# Minibinder variants against acyl carrier protein

The target is acyl carrier protein from Alphaproteobacteria.

Target sequence: MSDITERVIKVVVDNMGVYPDQVTPEASFLKDLGGDSLDVVELVMALEDEFGITISDEDVAQITTVQDAILYVESARPN

Starting binder: VFSKGENAEIRKEARPRFLRESADDIAALDRLLALIGDPEEADKQRTHTLWKWFRAFVDRVKAEIAAQ

Predicted complex (target, then binder):
Amino acid sequence: MSDITERVIKVVVDNMGVYPDQVTPEASFLKDLGGDSLDVVELVMALEDEFGITISDEDVAQITTVQDAILYVESARPN
Amino acid sequence: VFSKGENAEIRKEARPRFLRESADDIAALDRLLALIGDPEEADKQRTHTLWKWFRAFVDRVKAEIAAQ
């Protein structure tokens, strides 16, 4: 549906090495998509680049699922 | 200064160097995290800590490149 959702899914697919149909809103990066902690770190940095945002240390702790990432990007403004 | 593609390449090259240079610190972190009874909380703490460390490491790599 949204441009943000499609772009987040692409970033996740590209950085986690998963198929697009595995990238559901409920999917946990660590538990469901096979990522280790550093994979998640690199994913969040890739999201910063894709959307031109800076994600604070405190906010990174809140990003566990694909839905979390989508909602965060939707609430943030590009610089 | 760096494009999205350049940032991705920097992270890809930095990852093995970071893991090698931080191996002792990561091992110490994992020993502390083993004391946490909730594996989900341990995972969140590991991600949060590695975020701070890897981001700082990548910033240093970018500064090295920019100085050349």

All structures and binding changes here are computed predictions, not experimental observations.

## Step 1: N7M and R46W

In the binder's first helix, N7 hydrogen-bonds to target D49; in its second, R46 rests against target S37. The predicted binding call for N7M with R46W is a large loss, so the starting design remains the running best. M7 still touches D49 but loses the hydrogen bond, and W46 only grazes S37. Both greasy replacements probably suit their polar partners poorly, though we cannot apportion the damage.

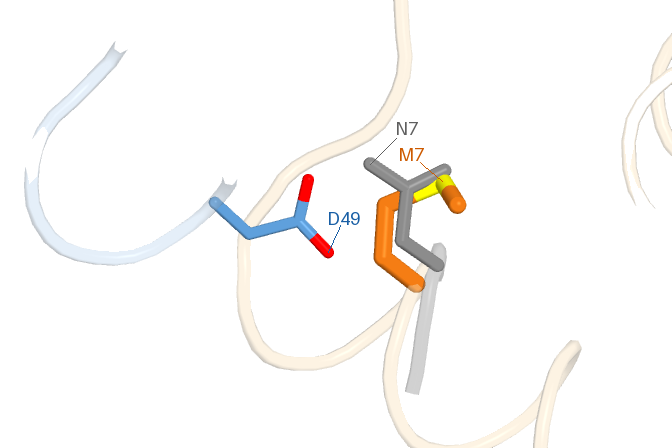
N7M beside target D49, with the old side chain gray, the new one orange and the target blue. These views use one predicted model apiece and draw its polar contacts as dashes; some don't hold up in repeat predictions, and the text doesn't count them.

## Step 2: R15N and T47R

Binder R15 forms salt bridges with target D36, D39 and E42, while binder T47 hydrogen-bonds to target S37 and touches V40. Honestly, the R15N/T47R mutant looks like a major setback in the prediction, and it is dropped. It cannot be placed reliably on the target. Plausibly, neutral asparagine leaves the acidic cluster unanswered, and arginine is too long for the threonine's spot.

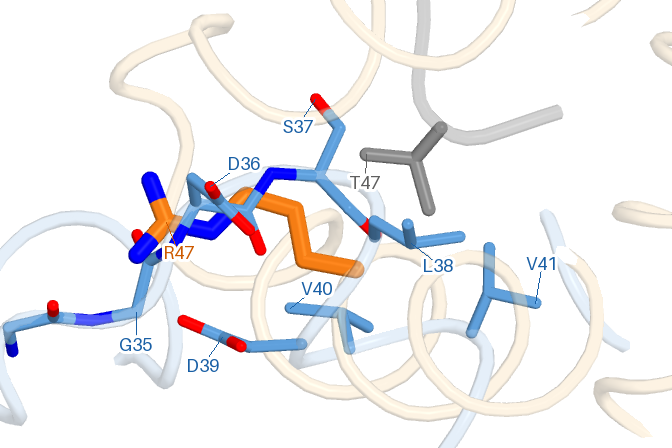
T47R laid onto the earlier design's pose, with target residues G34 through V41.

## Step 3: D43L and K52I

On the binder's second helix, D43 lies against target L30, and K52 against target D57. If we introduce D43L and K52I, we see tighter predicted binding, and this becomes the running best. Both positions keep their partners, while binder T47 now packs against target S37 and binder H48 against target A61. Leucine seems a more natural neighbour for L30 than a carboxylate, but either mutation could supply the gain.

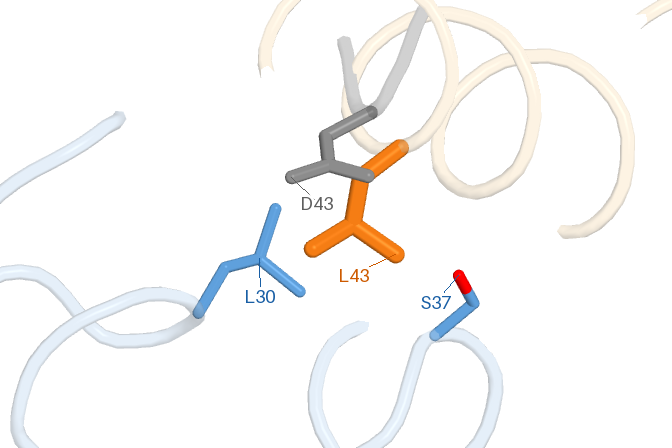
D43L with target L30 and S37.

## Step 4: L19K and R55E

Binder L19 touches target L38. Binder R55 pairs with target E48 and D57 and hydrogen-bonds to the backbone of target I55. The computed call for L19K with R55E is a loss, and neither is kept. K19 still reaches L38, but E55 gives up the arginine's bonds and puts a negative charge near D57. I suspect that charge reversal is the larger problem.

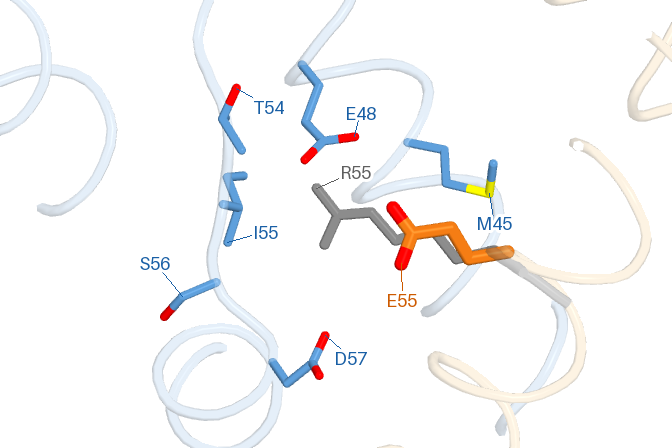
R55E among target residues including E48, I55 and D57.

## Step 5: K4L and H48R

Binder K4 touches target D49 and pairs with E50; binder H48 hydrogen-bonds to the target's D57 backbone and touches A61. As modelled, the K4L/H48R mutant looks like a wash, so the running best stands. L4 loses the E50 salt bridge, R48 makes one with D57, and binder W51 loses its hydrogen bond to D57. These changes may simply cancel.

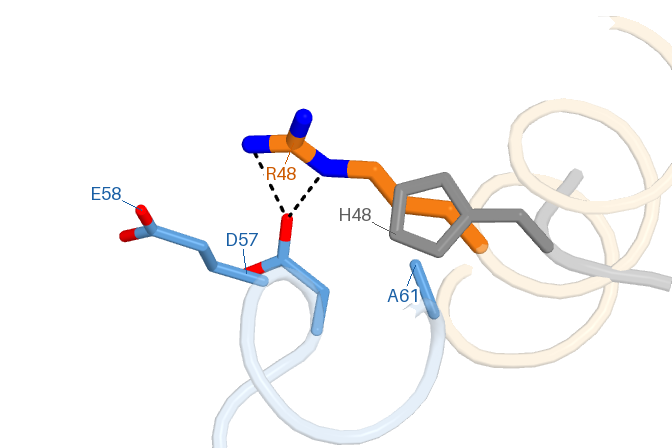
H48R with target D57, E58 and A61.

## Step 6: N7Y

Here binder N7, the hydrogen-bond partner of target D49, changes alone. With N7Y we can expect much looser binding, and the asparagine stays. The tyrosine hardly reaches D49 and makes no hydrogen bond to it. Since methionine also loses that bond, a short polar side chain appears to be what fits opposite this carboxylate.

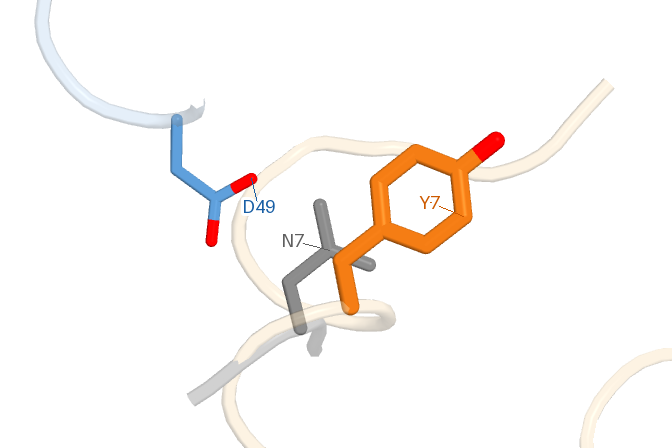
N7Y beside target D49.

## Step 7: L43Y

Binder L43 sits against target L30. The predicted call for L43Y is a loss, so leucine is retained. Tyrosine still meets L30, but binder H48 loses its contact with target A61. Perhaps the hydroxyl-tipped ring is awkward beside this hydrophobic residue and nudges the helix.

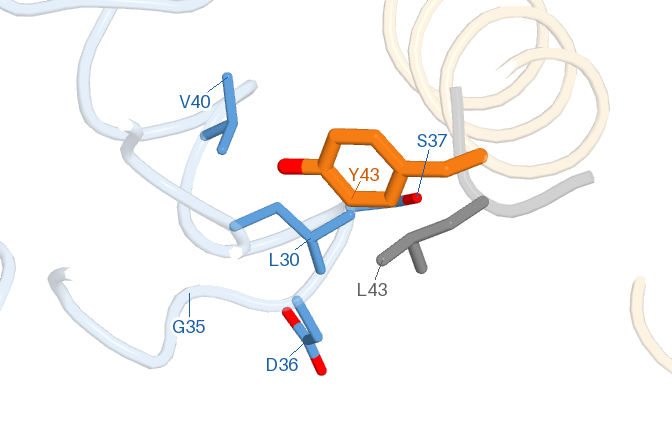
L43Y with target L30, S37, V40 and their neighbours.

## Step 8: W51F and F54R

Binder W51 covers target V41, V44, M45 and V60 and hydrogen-bonds to D57. A turn along, binder F54 covers target L38, V41, E42 and M45. Frankly, the W51F/F54R mutant looks far worse in the prediction and goes no further.

Neither new residue reaches M45. F51 loses the hydrogen bond, and R54 leaves L38 while gaining a salt bridge to E42; binder R15 also lets go of target D36 and L38. An added charge pair apparently cannot repay the lost cover on this hydrophobic patch.

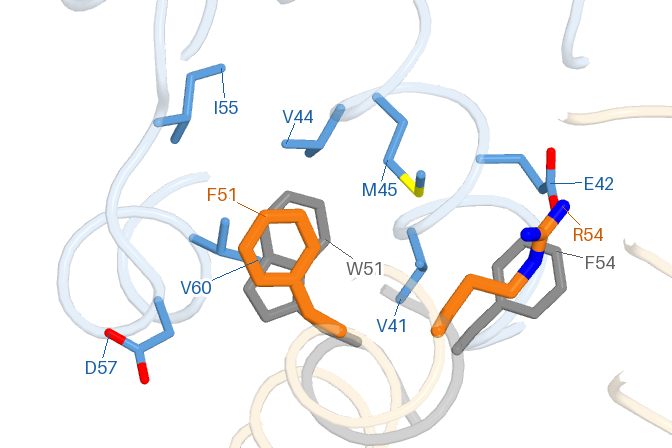
W51F and F54R against target residues including V41, E42, M45 and D57.

## Step 9: I52Y

Binder I52 leans on target D57. If we introduce I52Y, predicted binding is much looser, so isoleucine stays. The tyrosine adds a hydrogen bond to D57, yet binder H48 loses its hold on the target's D57 backbone and A61, and binder T47 no longer packs against target S37. The ring may win its bond by unseating the surrounding helix.

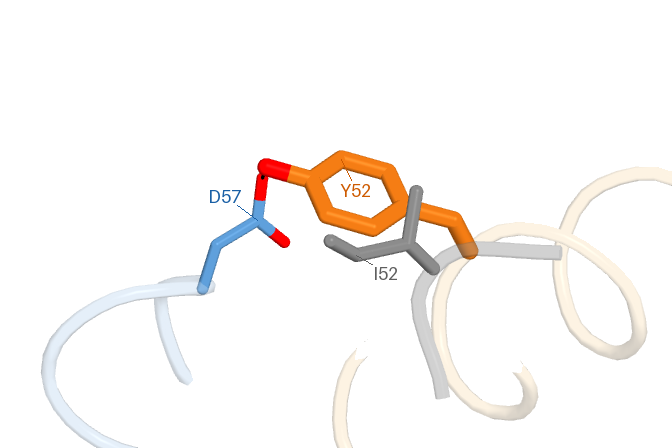
I52Y beside target D57.

## Step 10: V1Q

V1, at the binder's N-terminus, has no lasting contact with the target. The computed binding call for V1Q is a gain, and it joins D43L and K52I in the running best. Glutamine finds no stable partner either, so the contacts do not explain this result. A polar residue may just suit an exposed chain end.

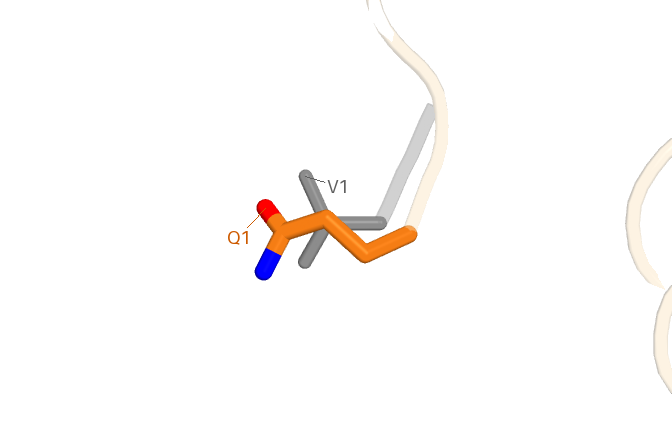
V1Q, with no target residue near enough to draw.

## Step 11: R11M and L50P

Binder R11 lies across target M45 and A46 and pairs with D49, while binder L50 only brushes target S37, L38 and V41. The modelled R11M/L50P mutant looks like a long step backward and is discarded. No dependable bound arrangement emerges. Methionine cannot make the salt bridge, and proline probably distorts the helix carrying binder W51 and F54; either could be enough.

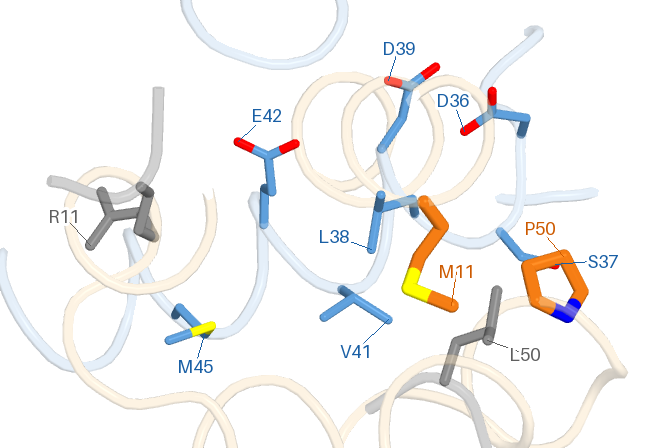
R11M and L50P laid onto the earlier design's pose, near target S37, L38, V41 and M45.

## Step 12: R46N and T47Q

Binder R46 and T47 both touch target S37, with T47 also hydrogen-bonding to it and contacting target V40. Put in R46N and T47Q, and expected binding is far weaker, leaving the running best unchanged. N46 picks up a hydrogen bond to S37, but Q47 keeps only V40, and binder H48 loses its backbone bond to target D57 and its contact with A61. As with arginine, a long side chain at 47 may fit badly, although neither is tested alone.

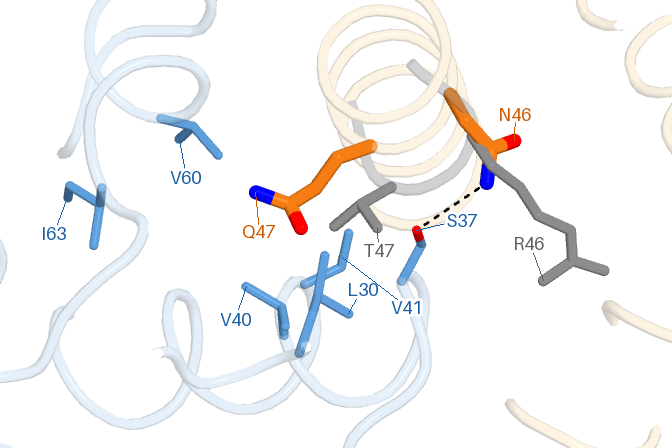
R46N and T47Q with target residues including L30, S37 and V40.

## Step 13: D38S

Binder D38 sits in a loop, without a regular partner on the target. The predicted call for D38S is no change, and it is not adopted. Serine is equally unengaged, which is probably why removing a negative charge matters little even against this acidic target.

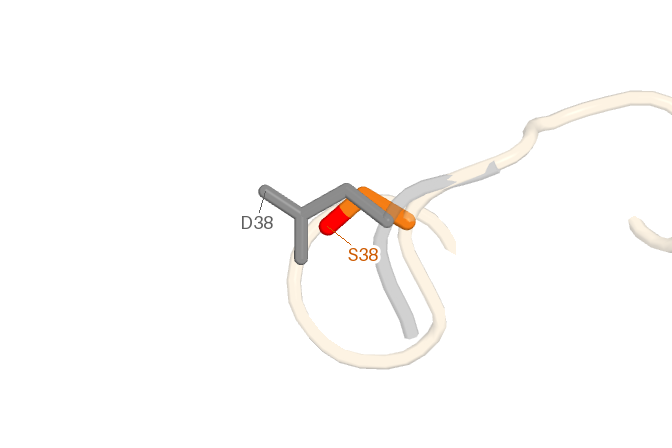
D38S, with no target residue close enough to show.

## Step 14: T47I and H48L

Binder T47 hydrogen-bonds to target S37, and binder H48 to the backbone of target D57. Honestly, the T47I/H48L mutant looks like a wash in the calculation, so the running best holds. Both bonds disappear, but I47 still nestles against target S37 and V40, and L48 against D57. Binder R46 now hydrogen-bonds to S37, and binder K44 reaches target A61. These may compensate, and a compact, branched shape at 47 may matter more than the hydroxyl.

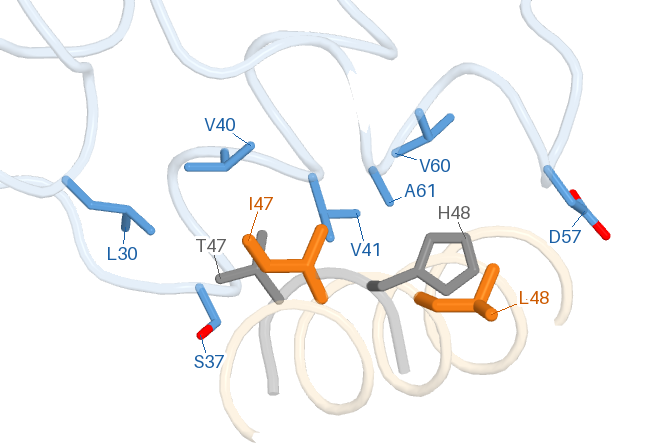
T47I and H48L with target residues including S37, V40, D57 and A61.

## Step 15: L43V and K44Q

Binder L43 contacts target L30, while binder K44 just skims target L30 and A61. If we introduce L43V and K44Q, predicted binding holds steady, and neither is carried forward. Valine maintains the L30 contact, and Q44 merely brushes target T64. A smaller hydrophobe seems sufficient at 43, and position 44 looks peripheral.

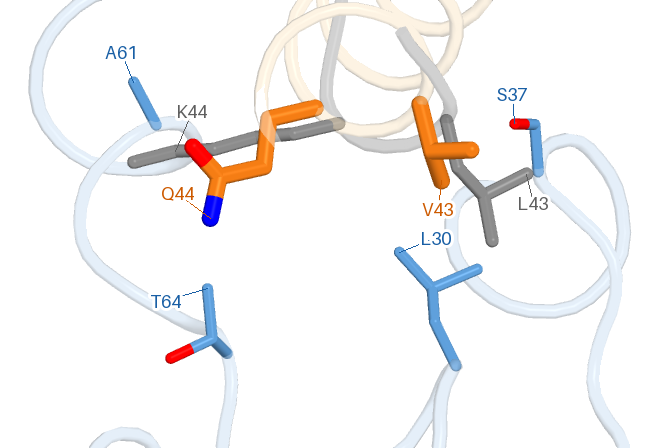
L43V and K44Q with target L30, S37, A61 and T64.

## Step 16: L43F and H48R

Again, binder L43 meets target L30, and binder H48 meets the target's D57 backbone and A61. The computed call for L43F with H48R is no change, so the running best remains. F43 spreads over target L30, D36 and S37, while R48 pairs with D57 and touches target E58. Possibly offsetting this, binder R15 loses its bridge to D36 and binder W51 its hydrogen bond to D57. Phenylalanine's tolerance here hints that tyrosine's trouble at 43 is its hydroxyl, though H48R clouds the comparison.

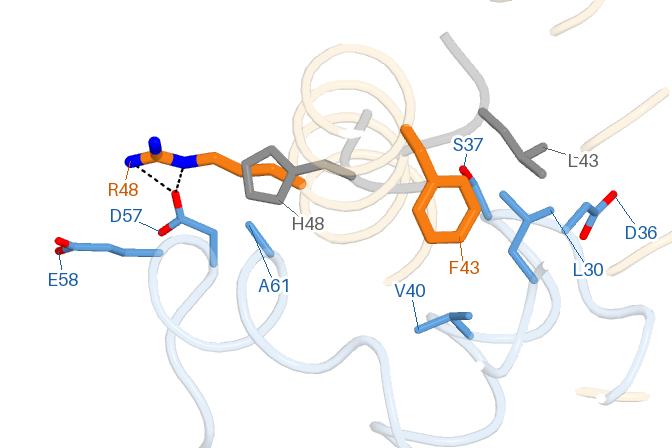
L43F and H48R with target residues including L30, D36, S37, D57 and E58.

## Step 17: L19M

Binder L19 rests on target L38. In the prediction, the L19M mutant looks like a draw, and leucine stays. Methionine makes the same contact, presumably because a similar hydrophobe does the same job.

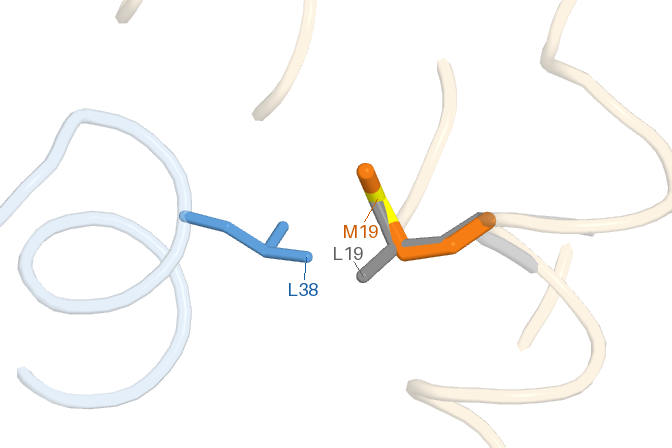
L19M beside target L38.

## What this target wants from a binder

The overall best design carries V1Q, D43L and K52I. It is predicted to bind far better than the start, with a confidently modelled interface.

Final binder: QFSKGENAEIRKEARPRFLRESADDIAALDRLLALIGDPEEALKQRTHTLWIWFRAFVDRVKAEIAAQ

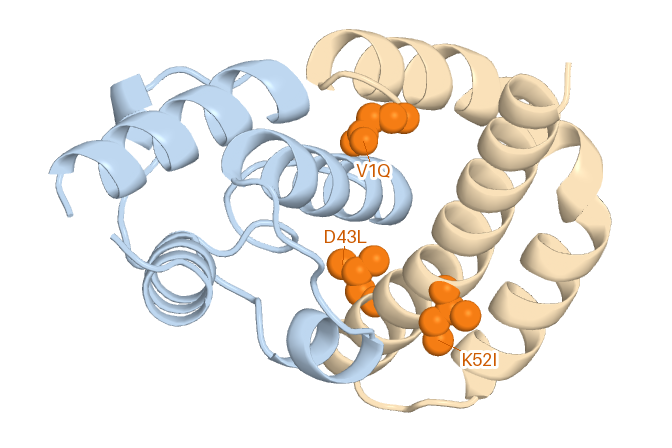
The final complex, with the target pale blue, the binder pale orange and the V1Q, D43L and K52I side chains as orange spheres.

The predictions favor an aromatic centre flanked by positive charge. Binder W51 and F54 cover the target's hydrophobic patch around V41 and M45. Binder R11, R15 and R55 meet the target's carboxylates at D49, D36/D39/E42 and E48/D57, respectively, and the short amide of binder N7 also engages D49.

Elsewhere on the binder, they favor a nonpolar residue at 43 facing target L30, a compact branched one at 47, isoleucine over tyrosine at 52, and glutamine over valine at 1. Positions 38, 44 and 48 appear more forgiving, and 19 accepts methionine.

They disfavor tyrosine at 7, 43 or 52. From paired mutations, they also argue against removing the interface arginines, including R46, replacing the central aromatics, putting a long side chain at 47, or placing proline in the second helix. A new hydrogen bond or salt bridge brings no predicted gain here when established contacts are lost alongside it.